The site on the ribosomal subunit interface protein from Candidatus Yanofskybacteria posed a mixed chemical problem. A binder had to cover a small nonpolar patch on a helix while accommodating the acidic and basic side chains around it.

Target sequence: MKIIISTKNISLDGALEIFVQEKIGGLEKFIGKSSVVEARVEIGLPSKHHRSGMVYRAEVNLKAGGKLLRATCQHEDLRNAIVDVKNELQQQIKKFKEKRGR

Starting design, a 70-residue minibinder: SVLDILKEAISLIEEALKKAKPENIQRYQNLREVATMFYKEQQTAPDDEESRKHYGKILNLSKRILKRLQ

This is the structural model for those sequences.
């Protein structure tokens, strides 16, 4: 899986990059090996004017097998926002596969 | 094993924290936290080659950090 990470109003360190790679990369096993899979991950603080109350936003656009899946979640903890997005996308993949009868 | 990889990575990160410059302390603490979370998660997970390759990235980063501090 190809994963492209963009940040807003935060820095991307090695720990955060590895965390994103693990959590979002883990979705590949639910999609299947024959698909071209790319994820665009956008994470950070939405605006400098809204930093009071520190709510992180995570957004992932997942392109898999000609389908585009998208999830956006907010959380006080950035890592939890990423986990929430991963869980939402996993549910969307599950629903997609159930409709195909496989 | 995945658990051995993560244990070694955490050990190296803790050693790096002892030698860390002030500007790097938070970065190394973040890395330790992530590695610790993965260690807890992997205690009940299968040990397979894909997981060893992925978590090997944490170990390799930890080795590079410590090498630069020597």
């Amino acid at each position: 899986m190809k994963i492209i990470i963009s940040t807003k109003n935060i820095s991307l360190d090695g720990a955060l990059e590895i965390f994103v790679q693990e959590k979002i990369g883990g979705l590949e096993k639910f999609i299947g090996k024959s698909s071209v899979v790319e994820a665009r991950v956008e994470i950070g603080l939405p605006s400098k004017h809204h930093r009071s109350g520190m709510v992180y936003r995570a957004e992932v656009n997942l392109k898999a097998g000609g389908k585009l899946l998208r999830a956006t979640c907010q959380h006080e903890d950035l890592r939890n926002a990423i986990v929430d997005v991963k869980n939402e996308l996993q549910q969307q993949i599950k629903k997609f596969k159930e409709k195909r009868g496989r | 094993s995945v658990l051995d990889i993560l244990k070694e990575a955490i050990s190296l990160i803790e050693e790096a924290l002892k030698k860390a410059k002030p500007e790097n302390i938070q970065r190394y603490q973040n890395l330790r936290e992530v590695a610790t979370m993965f260690y807890k998660e992997q205690q009940t997970a299968p040990d397979d080659e894909e997981s060893r390759k992925h978590y090997g990235k944490i170990l390799n980063l930890s080795k590079r950090i410590l090498k630069r501090l020597q």

All structures were computed models, and all binding outcomes were predictions drawn from them rather than measurements.

At the start, the binder's second helix covered target Ala15 and Phe19 and made polar contacts with target Asp13, Lys23 and Arg79. Its third helix lay against target Gly14, Ile18, Gln21 and Glu22. Each change was made to the running best and carried forward only if it improved the prediction.

## Step 1: Arg27 to Glu

With Arg27 changed to Glu, the binder was predicted to outperform the starting design. Arg27, on the second helix, had rested against target Asp13, whereas Glu only grazed it. The contacts did not explain the gain, since charge alone would have favored Arg. Glu27 was carried forward.

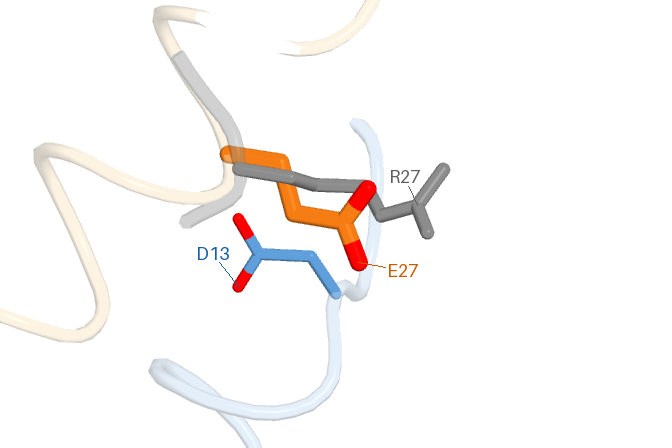
Arg27 to Glu beside target Asp13, with the old side chain in gray, the new one in orange and the target residue in blue. Throughout, dashed lines are the polar contacts of just the one model drawn; the description keeps to bonds found in a majority of the models.

## Step 2: Asn30 to Asp

In the Asn30 to Asp mutant, predicted binding was greatly diminished. On the second helix, a hydrogen bond to target Asp13 gave way to neighboring negative charges, probably because Asp lacks the amide donor of Asn. Binder Val34 also lost contact with target Ala15, and binder His54 lost its hydrogen bond to target Glu22.

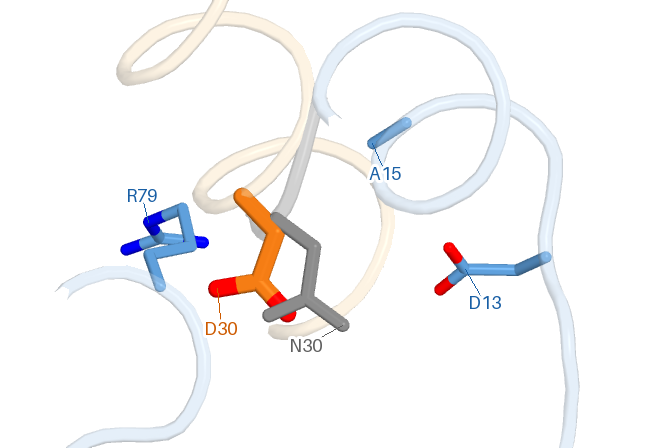
Asn30 to Asp, with target Asp13, Ala15 and Arg79.

## Step 3: Leu31 to Ile

The Leu31 to Ile variant was assessed, and its computed binding was weaker than that of the running best. Both side chains met target Ala15 from the second helix, and binder Phe38 and Lys57 even gained contact with target Ile18. The contacts left the decline unexplained.

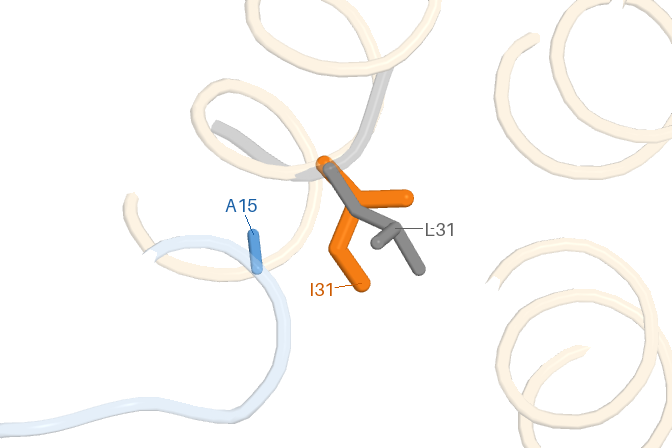
Leu31 to Ile, with target Ala15.

## Step 4: Glu41 to Trp

Glu41 was changed to Trp, and what followed was a severe impairment of predicted binding. Glu41, on the second helix, had formed a salt bridge with target Lys23. The variant could not be placed reliably on the target, so its contacts were unknown. Trading a charge pair for a bulky neutral ring was a plausible cause.

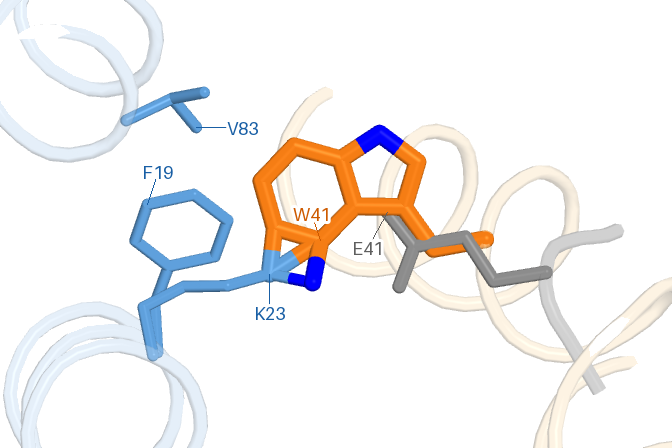
Glu41 to Trp, with target Phe19, Lys23 and Val83.

## Step 5: Val34 to Trp

With Val34 changed to Trp, the binder was predicted to underperform the running best by a wide margin. Val34 had nestled against target Ala15, Phe19 and Arg79 from the middle of the second helix. No dependable bound arrangement emerged, suggesting that Trp was too large for this central position.

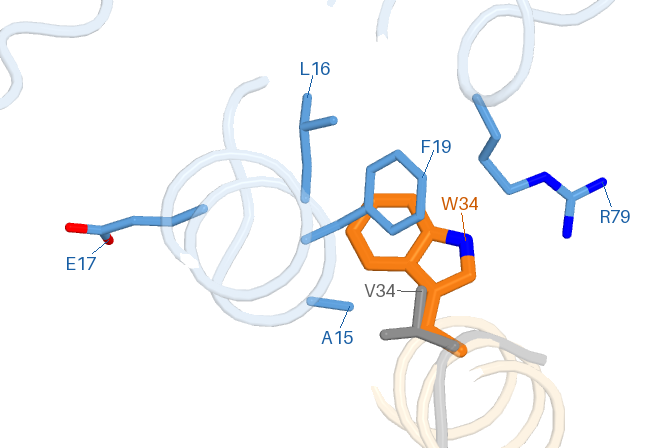
Val34 to Trp, with target Ala15, Leu16, Glu17, Phe19 and Arg79.

## Step 6: Glu27 to Thr

In the Glu27 to Thr mutant, modelled binding was sharply diminished. Thr settled against target Asp13, which Glu had only brushed. Both Arg and Thr thus sat against Asp13 and fared worse than Glu, hinting that close contact from this position was unhelpful.

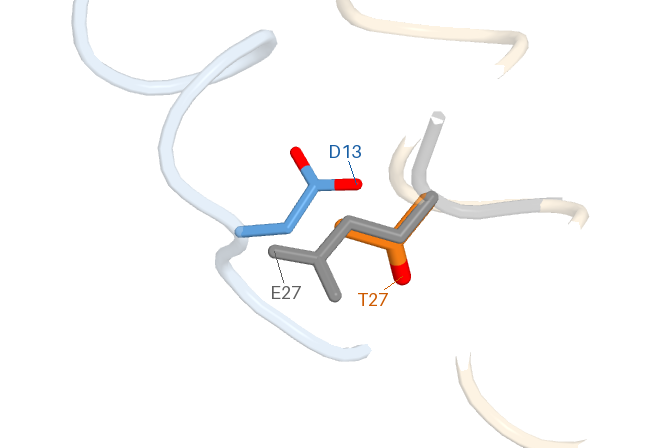
Glu27 to Thr, with target Asp13.

## Step 7: His54 to Phe

The His54 to Phe variant was assessed, and its predicted binding was far stronger than that of the running best. His54, on the third helix, had touched target Gln21 and Glu22 and hydrogen-bonded to the latter. Phe gave up that bond, kept both neighbors and reached target Ile18.

Binder Phe38 also met Ile18, and binder Lys57 gained a hydrogen bond to Gln21, although binder Glu41 came near the like charge of Glu22. Better burial of the nonpolar Ile18 probably outweighed the polar costs. Phe54 was carried forward alongside Glu27.

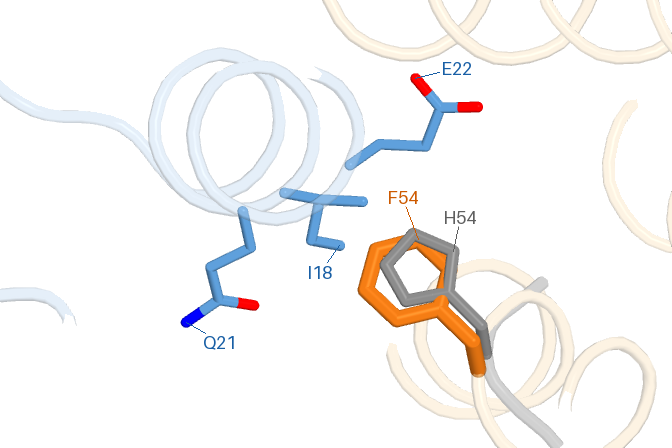
His54 to Phe, with target Ile18, Gln21 and Glu22.

## Step 8: Ser51 to Asp

Ser51 was changed to Asp, and predicted binding was impaired. Neither side chain made lasting contact with the target from this third-helix position, so the interface offered no direct explanation.

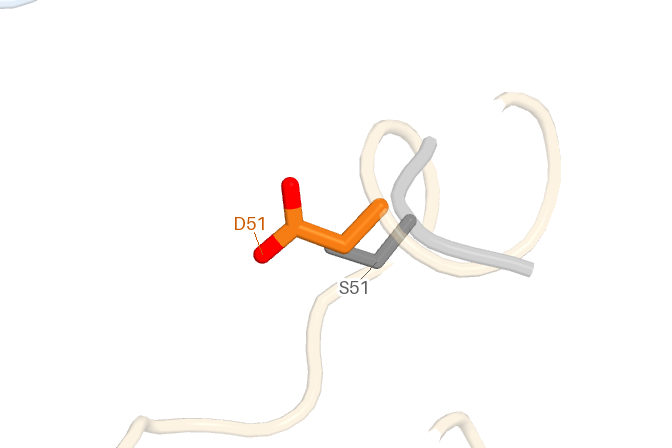
Ser51 to Asp, with no target residue near enough to draw.

## Step 9: Asn30 to Asp

With Asn30 changed to Asp, now in the presence of Phe54, the binder was predicted to underperform the running best. The hydrogen bond to target Asp13 again became a meeting of like charges. This time Asp also formed a salt bridge with target Arg79, which may have softened the penalty relative to step 2.

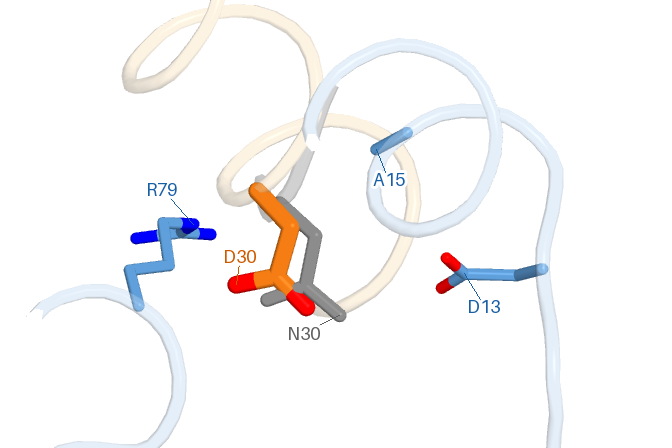
Asn30 to Asp, with target Asp13, Ala15 and Arg79.

## Step 10: Lys53 to Glu

In the Lys53 to Glu mutant, computed binding was essentially preserved. Neither residue engaged the target consistently from the third helix, which probably made the charge reversal tolerable. Lys53 stayed.

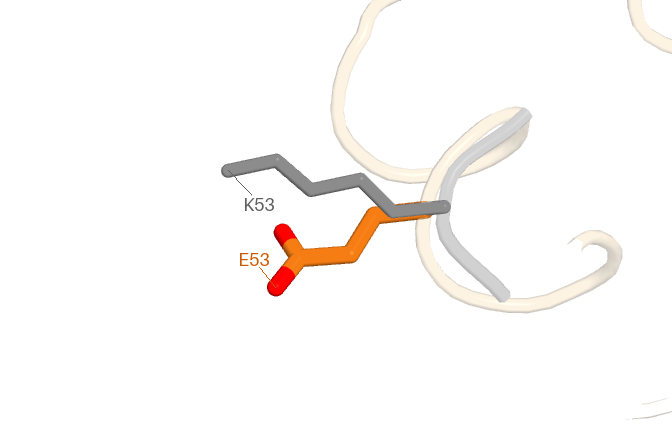
Lys53 to Glu, with no target residue within drawing range.

## Step 11: Leu31 to Met

The Leu31 to Met variant was assessed, and its modelled binding was weaker than that of the running best. Met kept the contact with target Ala15, but binder Ile58 no longer pressed against target Ile18. Together with the Ile variant, this suggested that the shape of Leu mattered beyond its nonpolar character.

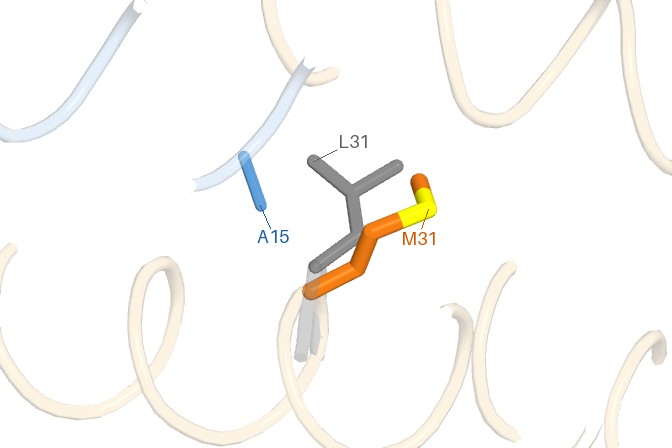
Leu31 to Met, with target Ala15.

## Step 12: Ile58 to Asp

Ile58 was changed to Asp, and a large impairment of predicted binding followed. Ile58, on the third helix, had lain against target Ile18, which Asp scarcely reached. The binder shifted, its Phe54 left Ile18, and its Lys57 lost the hydrogen bond to target Gln21. A short, charged group was presumably poor cover for a hydrocarbon side chain.

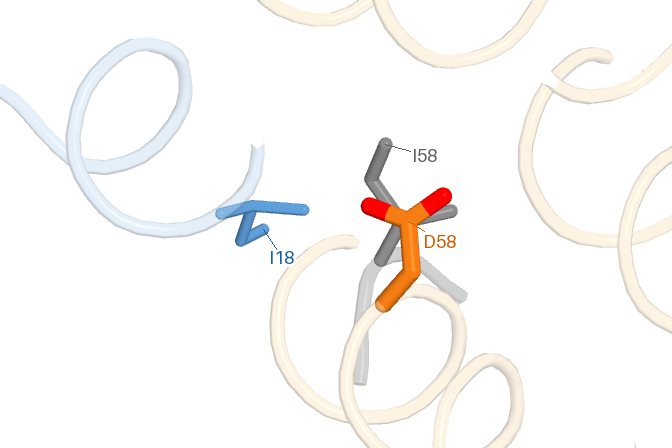
Ile58 to Asp, with target Ile18.

## Step 13: Leu61 to Asn

With Leu61 changed to Asn, the binder was predicted to underperform the running best. Leu61, further along the third helix, had covered target Gly14. Asn made no persistent contact, and the hydrogen bond from binder Lys57 to target Gln21 disappeared. Glycine leaves the backbone exposed, and the larger, nonpolar Leu probably fitted over it better.

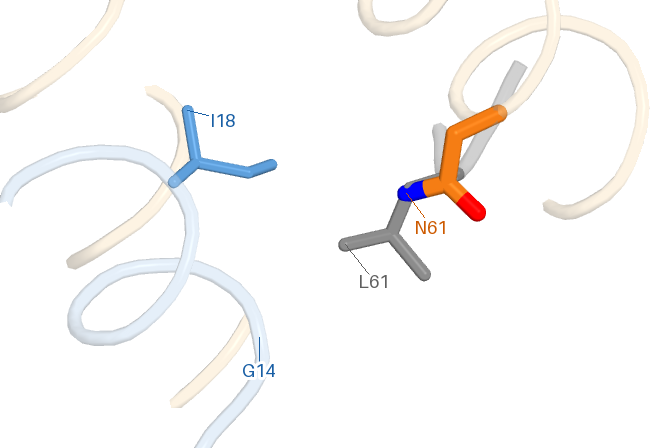
Leu61 to Asn, with target Gly14 and Ile18.

## Step 14: Glu41 to Tyr

In the Glu41 to Tyr mutant, predicted binding was greatly diminished. Glu41 had paired with target Lys23 despite lying near target Glu22. As with Trp, the bound arrangement was uncertain. Both aromatics removed charge and added bulk, so these possible causes could not be separated.

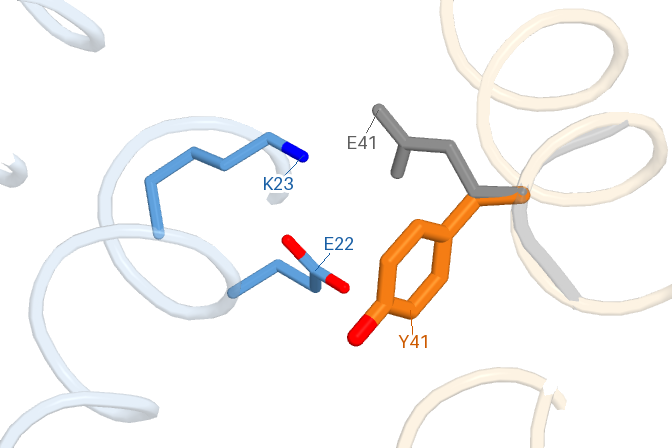
Glu41 to Tyr, with the variant laid onto the earlier design's pose beside target Glu22 and Lys23.

## Step 15: Ile58 to Ser

The Ile58 to Ser variant was assessed, and its computed binding was far weaker than that of the running best. Ser kept little of the contact with target Ile18. Binder Phe54 parted from target Ile18 and Gln21, and binder Lys57 lost its hydrogen bond to Gln21.

Binder Leu61 now reached Ile18, while binder Glu27 hydrogen-bonded to the backbone of target Gly14 and approached the like charge of target Asp13. Since neutral Ser also fared badly, lost nonpolar bulk seemed the cause it shared with Asp.

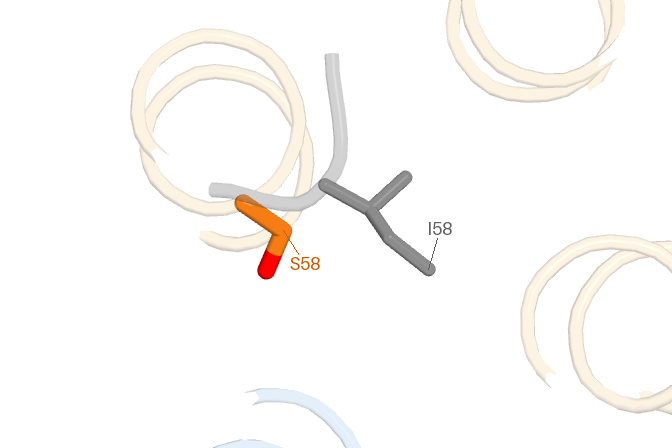
Ile58 to Ser, with the old binder laid onto the new pose and no target residue near enough to draw.

## Step 16: Gln42 to Lys

Gln42 was changed to Lys, with essentially no net effect on predicted binding. Gln had only skimmed target Glu22 from the second helix, whereas Lys formed a salt bridge with it. The cost of drawing those charges away from water may have offset their attraction. Gln42 stayed.

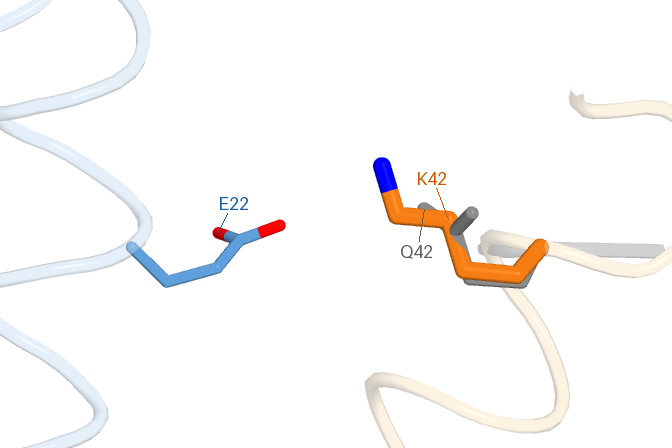
Gln42 to Lys, with target Glu22.

## The resulting design

The overall best carried Arg27 to Glu and His54 to Phe. It was predicted to bind far better than the start, with a confidently modelled interface.

Final sequence: SVLDILKEAISLIEEALKKAKPENIQEYQNLREVATMFYKEQQTAPDDEESRKFYGKILNLSKRILKRLQ

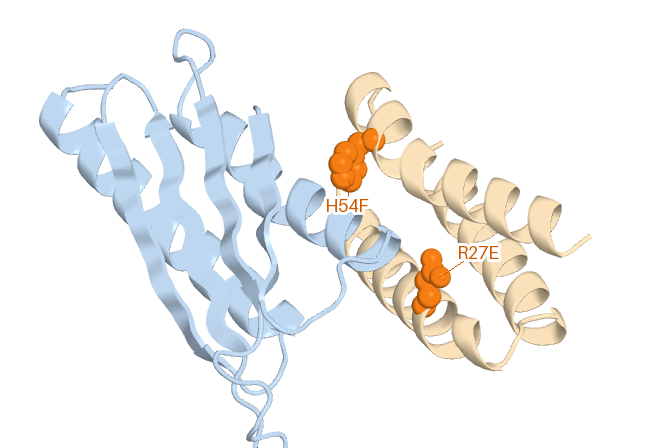
The whole final complex, with the target in pale blue, the binder in pale orange and the changed side chains, Glu27 and Phe54, as orange spheres.

The predictions favored a closely fitted nonpolar center: binder Phe38, Phe54 and Ile58 around target Ile18, binder Leu31 and a compact Val34 on target Ala15, and binder Leu61 over target Gly14. At the rim, they favored a neutral hydrogen-bond donor at binder position 30 for target Asp13, Glu at 41 for target Lys23, and Glu over Arg or Thr at 27. Binder Glu33, Met37 and Tyr55 met target Arg79, Phe19 and Glu22 respectively, but, like Phe38, were never varied.

In the binder, the predictions disfavored bulky aromatics at 34 or 41, short polar residues at 58 or 61, Asp at 30 or 51, and even conservative replacements of Leu31. Newly formed salt bridges came with no net gain, while the largest predicted improvement came with fuller coverage of target Ile18.